# Interface swaps in a minibinder against an Agromyces antibiotic biosynthesis monooxygenase

Target, the Agromyces antibiotic biosynthesis monooxygenase: MFIHMSIHVPNPGFEQAVLASMNRVRLAALGTPGLVHIGPWREDGGGRIVGIAMWESRALWEAALPGLFAIAEADDPDGAWHASPPERILLEDAWVMPPDDLVD

Starting binder, 80 residues: SHRPLTPEEERIIRRLRPAVERAQELVAAGETNSPETRALLAEIEPLEMEILAITPDGDVVPPEARRILDGGFDLLASFM

A model of the two together, with the target as the first chain:
Amino acid sequence: MFIHMSIHVPNPGFEQAVLASMNRVRLAALGTPGLVHIGPWREDGGGRIVGIAMWESRALWEAALPGLFAIAEADDPDGAWHASPPERILLEDAWVMPPDDLVD
Amino acid sequence: SHRPLTPEEERIIRRLRPAVERAQELVAAGETNSPETRALLAEIEPLEMEILAITPDGDVVPPEARRILDGGFDLLASFM
Repeated sequence: MFIHMSIHVPNPGFEQAVLASMNRVRLAALGTPGLVHIGPWREDGGGRIVGIAMWESRALWEAALPGLFAIAEADDPDGAWHASPPERILLEDAWVMPPDDLVD
Repeated sequence: SHRPLTPEEERIIRRLRPAVERAQELVAAGETNSPETRALLAEIEPLEMEILAITPDGDVVPPEARRILDGGFDLLASFM
């Protein structure tokens, strides 16, 4: 399992535009091979907006990303909604199957 | 080990290389919202899509081409 997480701090007044665009990306992404879940999240108790996309593998994320970028970029081609790029956090699963000989 | 690029792959990489390298310079300088940076991202995206469509999964391309492809992909992912 592979996760692409992005932390957005929109410029004041653009929070709803960012959320609307992230929801458009979510809807457009439905049915993409390997996509498990995608959508925006609000920080509980804070002002940040977090995009989380969960993929069956890194390779399936890599195949999908340029097309998803094109959709998001079309909504804000001048980058007016953000002063800087979102913080990107990439995650892979850290869990392991227990060895068969550990069954008691 | 790696295979040589096809002529079509080489043509795409030839266009990607200057765009990726320039965009990386601009981003490193903090020029993330400049018109030049945005135009370079808009150029990089369709080229990354095009090479994905013609490069079979599992093929190992030359290291220099891999560096350019990975650099362009990383730029796109950084703005998501």

The site on the target combined a helical surface running from Trp61 to Glu73, strand residues including His4, His8 and Arg88, and a loop bearing Gly79, His82 and Pro85. The binder met it with its second and third helices and nearby loops.

All structures and outcomes here are computational predictions from a model of the interface, not laboratory measurements. Each mutant was made from and compared with the reference, the best design up to that point.

## 1. L52I/D74T

According to the model, L52I/D74T likely diminished binding greatly. In the reference, binder Leu52 rested on target Ala63 and Pro66, and binder Asp74 formed a salt bridge with target Arg88. The mutant could not be placed reliably. Loss of the charge pair may have mattered, but the swaps were not tested separately.

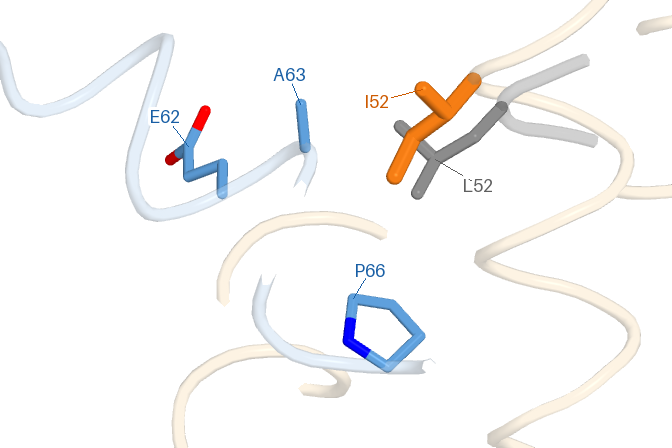
L52I near target Glu62, Ala63 and Pro66, with the old side chain gray, the new one orange and target residues blue. In every panel, a dashed line is a polar contact in that particular model; a bond that most other predictions lack is treated as absent in the text.

## 2. F73W

F73W produced much weaker predicted binding. Binder Phe73 had lain against target Trp61, Glu62 and Leu65, whereas the mutant had no dependable docking position. The larger indole may have fitted this helical surface poorly.

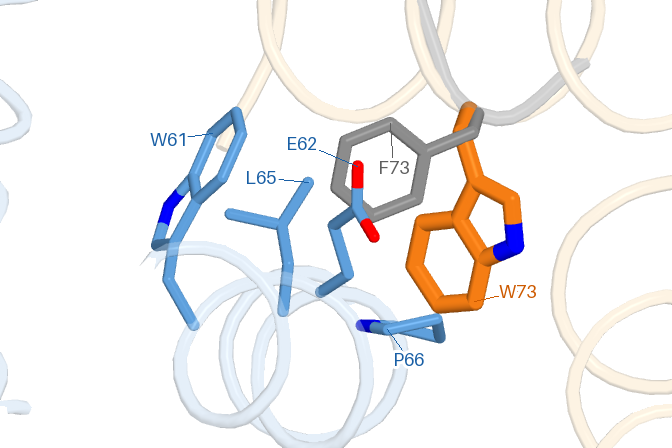
F73W overlaid on the reference pose, with target Trp61, Glu62, Leu65 and Pro66.

## 3. S78W

The computed verdict on S78W was sharply worsened binding. Binder Ser78 had only grazed target Pro85, Pro86 and Arg88, and with tryptophan the arrangement of the complex became uncertain. A lightly contacting position may still lack room for a large ring.

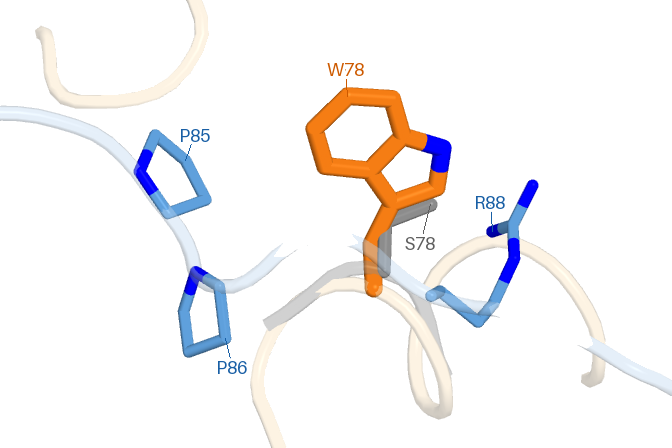
S78W beside target Pro85, Pro86 and Arg88.

## 4. L41P/A77V

L41P/A77V was highly unfavorable for predicted binding. Binder Leu41 had touched target Phe69, and binder Ala77 had sat against target Trp61 and Arg88. No reliable complex emerged. Proline could have disrupted the second helix, valine could have crowded a close contact, or both.

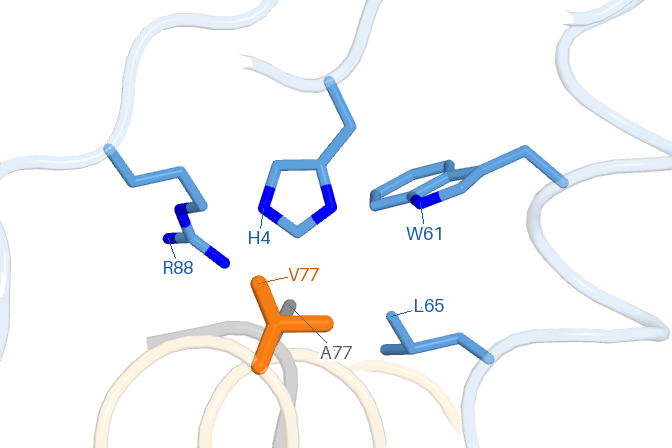
A77V overlaid on the reference pose, with target His4, Trp61, Leu65 and Arg88.

## 5. L52Y

The model indicated that L52Y likely reduced binding. Binder Leu52 had covered target Ala63 and Pro66, but the tyrosine's contacts could not be assigned. This small nonpolar patch perhaps suited leucine better than a long ring with a polar tip.

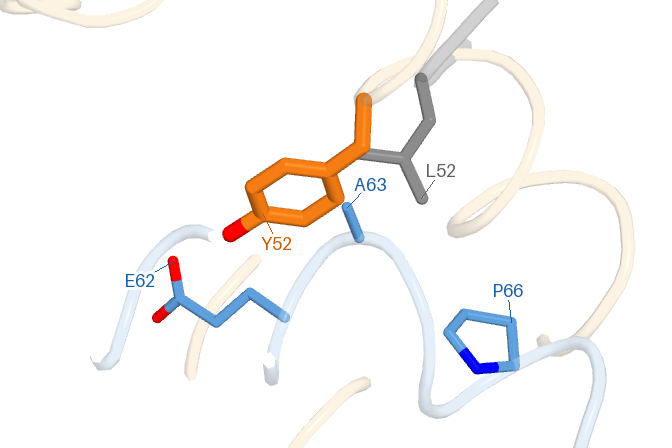
L52Y near target Glu62, Ala63 and Pro66.

## 6. S78I

S78I gave far weaker modelled binding. Serine's light contact with the target gave way to an uncertain complex. Together with S78W, this suggested that binder position 78 tolerated hydrophobic bulk poorly.

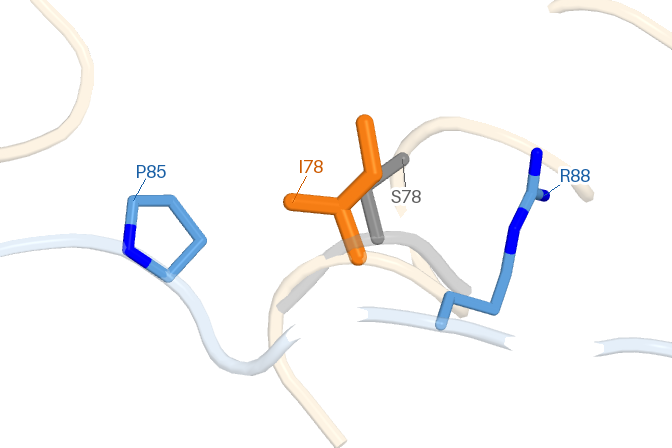
S78I beside target Pro85 and Arg88.

## 7. N33Y/D74E

For N33Y/D74E, predicted binding worsened. Binder Asn33 had hydrogen-bonded to the target backbone at Gly79 and His82, while binder Asp74 paired with target Arg88. Tyrosine removed the amide and glutamate lengthened the acid, but without a trustworthy structure or single swaps, the cause remained open.

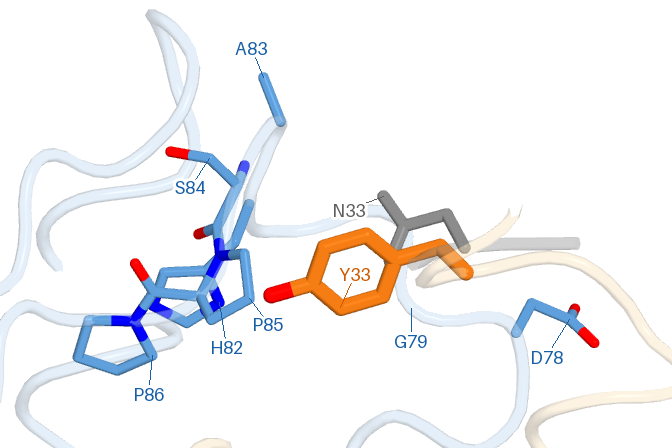
N33Y by the target loop, including Gly79, His82 and Pro85.

## 8. E48L

E48L was strongly favorable for predicted binding, and the mutant became the reference. Binder Glu48 had pressed against target Pro66, which leucine only brushed, so direct packing did not explain the gain. Removing a charge beside a nonpolar ring, or stabilizing the binder helix, may have helped. Elsewhere, binder Arg66 gained a salt bridge to target Glu62 and binder Leu76 reached target Leu65, although binder Asp70 now lay near the like charge of Glu62.

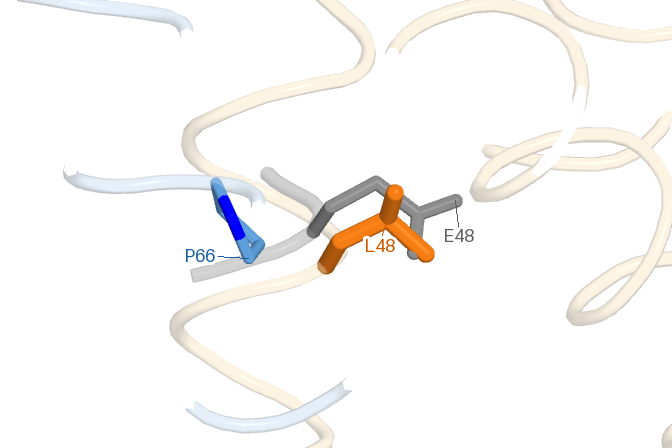
E48L beside target Pro66.

## 9. S78E/M80W

By the model's account, S78E/M80W likely weakened binding severely. Binder Ser78 had hydrogen-bonded to target Arg88, and binder Met80 had nestled among target His4, Leu68 and Phe69. The mutant's placement was unresolved. A rigid indole may not have fitted where flexible methionine did, though the glutamate could also have contributed.

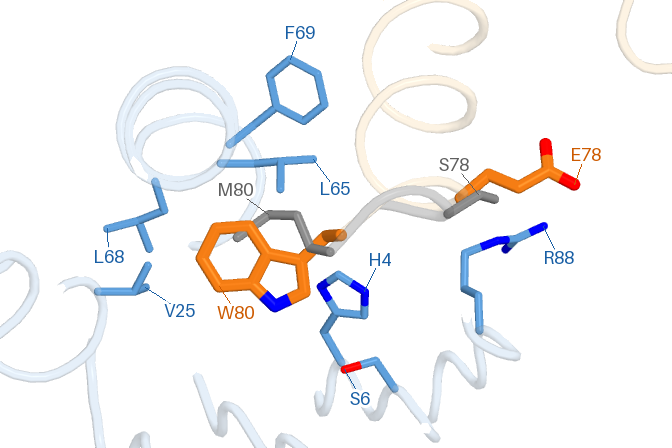
M80W and S78E with target His4, Ser6, Val25, Leu65, Leu68, Phe69 and Arg88.

## 10. A77S

A77S left predicted binding essentially unaltered and was not kept. Binder Ala77 had contacted target His4, Trp61 and Arg88. Serine retained a backbone hydrogen bond to His4, lay against target Trp61 and Leu65, and hydrogen-bonded to Arg88, while binder Phe73 lost Trp61. A small polar group apparently fitted without net benefit.

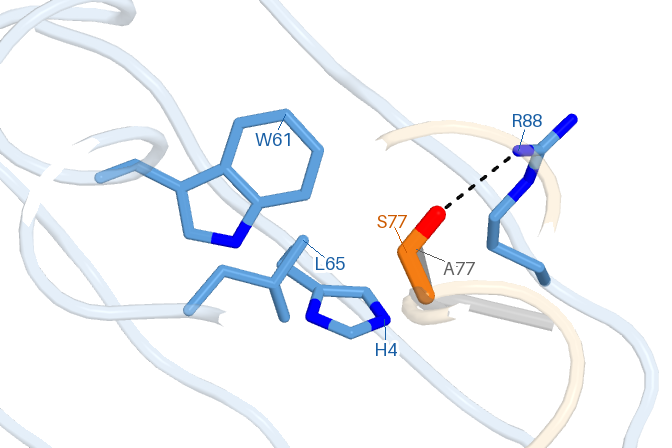
A77S among target His4, Trp61, Leu65 and Arg88.

## 11. L48V/D74S

The modelled verdict on L48V/D74S was much poorer binding. Binder Val48 met target Pro66 more fully than leucine had, and binder Ser74 hydrogen-bonded to target Arg88, where aspartate had packed. Binder Phe73 lost target Trp61. These contacts hardly explained the drop; valine's lower helix propensity or the missing charge near Arg88 might have been responsible.

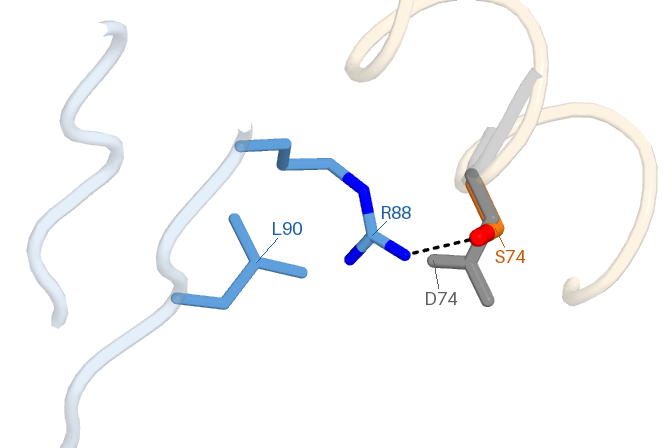
D74S near target Arg88 and Leu90.

## 12. N33D/F73V

N33D/F73V was very unfavorable for computed binding. Binder Asp33 lost asparagine's hydrogen bonds to target Gly79 and His82, plausibly because a carboxylate cannot donate to backbone carbonyls. Binder Val73 kept target Trp61 and Glu62 but fell short of Leu65, which binder Leu76 also lost. Either swap could have been costly.

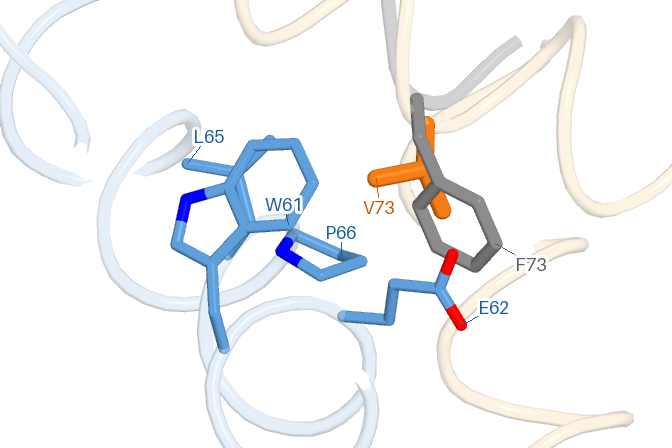
F73V against target Trp61, Glu62, Leu65 and Pro66.

## 13. A42R/E45A

The model suggested that A42R/E45A likely enhanced binding, and both swaps were carried forward. Binder Ala42 had made no consistent contact, whereas arginine formed a salt bridge with target Glu73 and a hydrogen bond to the backbone of target Pro77. Binder Ala45 preserved glutamate's contacts with target Pro66 and Phe69, though binder Leu52 lost its packing. Both swaps made the second helix less negative, which probably suited this acidic part of the target.

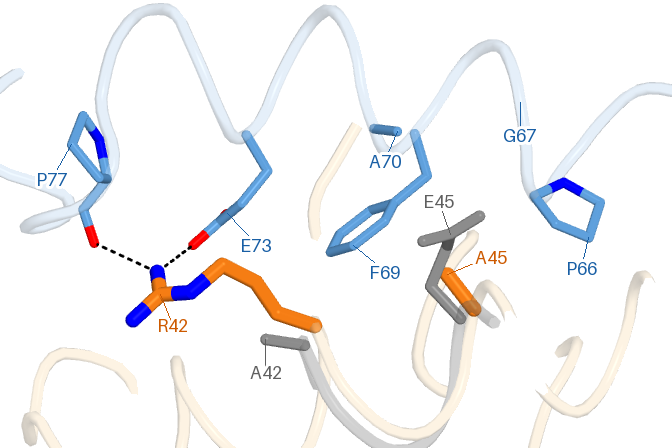
E45A and A42R with target residues including Pro66, Phe69, Glu73 and Pro77.

## 14. D74Y/S78D

D74Y/S78D yielded about the same expected binding, so the reference stood. The salt bridge to target Arg88 moved from binder position 74 to Asp78, while binder Tyr74 spread over target Arg58, Arg88 and Leu90 and hydrogen-bonded to Arg58. The new acid may have compensated for the old one.

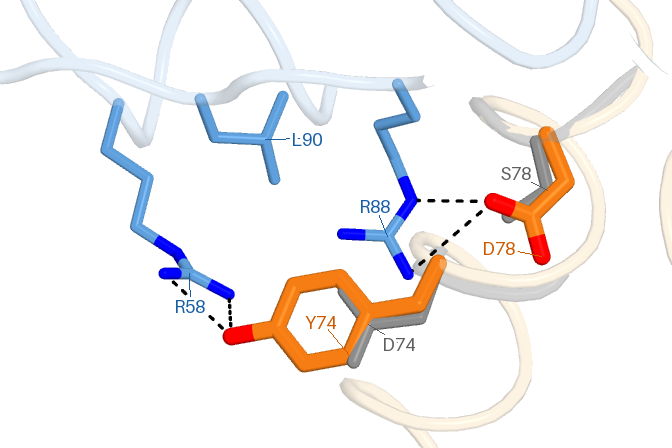
D74Y and S78D near target Arg58, Arg88 and Leu90.

## 15. F73W/M80Q

With F73W/M80Q, predicted binding worsened greatly. Binder Trp73 kept target Glu62 and Leu65 and added a hydrogen bond to the Glu62 backbone, but binder Arg66 lost its salt bridge. Binder Gln80 lacked methionine's contact with target Phe69. F73W had already fared badly alone, and a polar amide in largely nonpolar surroundings may have added to the cost.

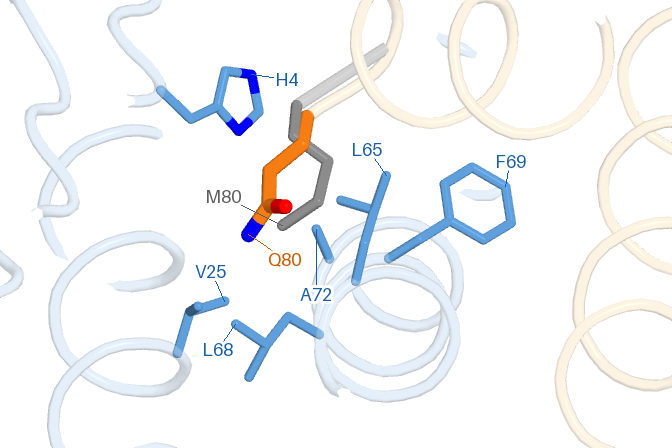
M80Q among target His4, Val25, Leu65, Leu68, Phe69 and Ala72.

## 16. G58L/F79Y

G58L/F79Y was favorable for modelled binding and became the reference. Binder Tyr79 kept phenylalanine's contact with target Pro85 and also reached target Phe69. Binder Leu58 skimmed target Glu62, where glycine had made no regular contact. Binder Leu48 and Leu52 settled onto target Pro66, although binder Asn33 and Ser78 lost hydrogen bonds to target His82 and Arg88, respectively. Broader nonpolar packing may explain the gain, which could not be assigned to either swap.

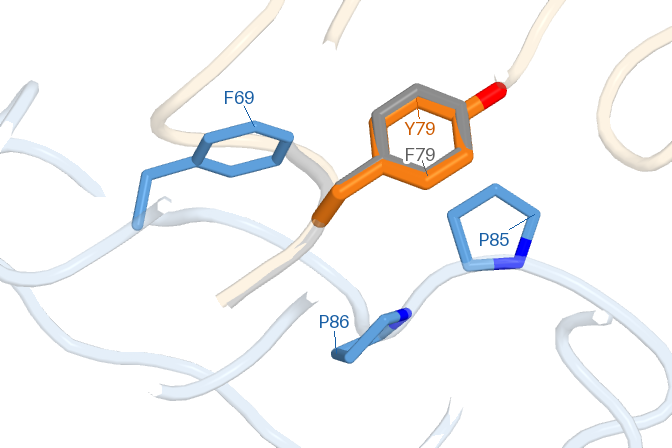
F79Y beside target Phe69, Pro85 and Pro86.

## 17. N33Y/L52H

In the model, N33Y/L52H likely diminished binding. Binder Tyr33 lay more broadly along the target loop, trading a hydrogen bond to the Gly79 backbone for one to Ser84. Binder His52 kept target Ala63 but lost Pro66, a contact that binder Leu48 also lost. The added loop contact may not have offset poorer cover of that proline.

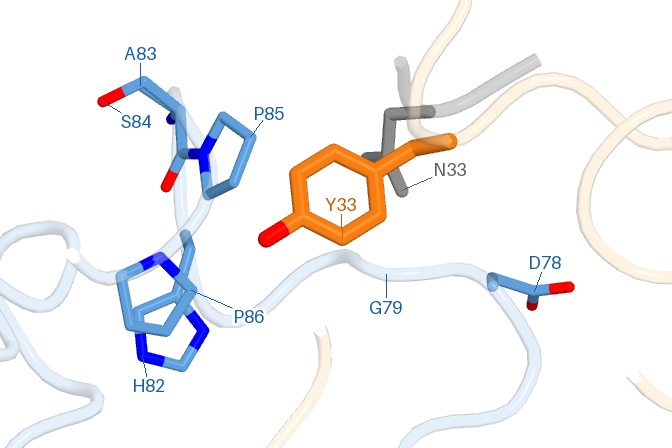
N33Y along the target loop, including Gly79, His82, Ser84 and Pro85.

## 18. R66T/M80H

R66T/M80H produced far weaker predicted binding. Binder Thr66 lost arginine's salt bridge to target Glu62. Binder His80 touched target His4, Val25 and Leu68 but gave up methionine's contacts with Phe69 and Ala72 and the backbone hydrogen bond to target His8. Losses at either position could have accounted for the result.

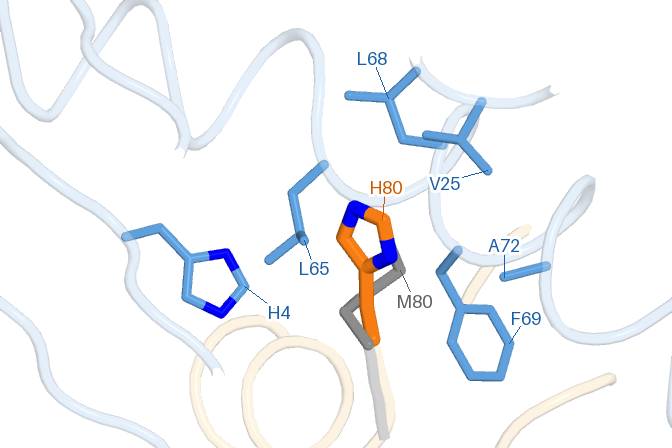
M80H among target His4, Val25, Leu65, Leu68, Phe69 and Ala72.

## The best design and what the predictions favor

The best design was mutant 16, which carried A42R/E45A/E48L/G58L/F79Y. It had a confidently modelled interface and was predicted to bind far better than the start.

Final sequence: SHRPLTPEEERIIRRLRPAVERAQELVAAGETNSPETRALLREIAPLLMEILAITPDLDVVPPEARRILDGGFDLLASYM

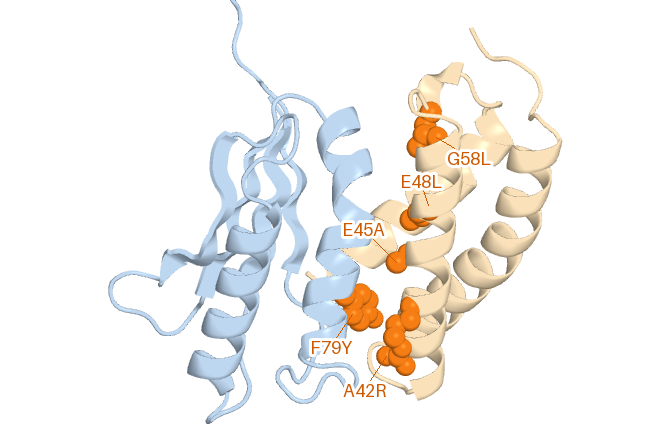
The final complex, with the target pale blue, the binder pale orange and side chains that differ from the start as orange spheres.

The predictions favor a nonpolar face over target Leu65, Pro66 and Phe69, supplied by binder Leu41, Ala45, Leu48, Met49, Leu52, Phe73 and Leu76. Leucine rather than glutamate at 48 had the clearest support. Toward the binder's end, they favor a small residue at 77, an aromatic ring at 79 against target Pro85, and flexible methionine at 80 among target His4, Leu68 and Phe69.

Around this core, they favor complementary polar groups: binder Arg38 and Arg42 for target Glu73, binder Arg66 for target Glu62, an acid within reach of target Arg88, and binder Asn33 for the target's loop backbone.

Single swaps argue against tryptophan at binder position 73, tyrosine at 52 and bulky hydrophobic residues at 78. Proline at 41 and replacements of Asn33 or Met80 also look unfavorable, although that evidence came only from paired swaps.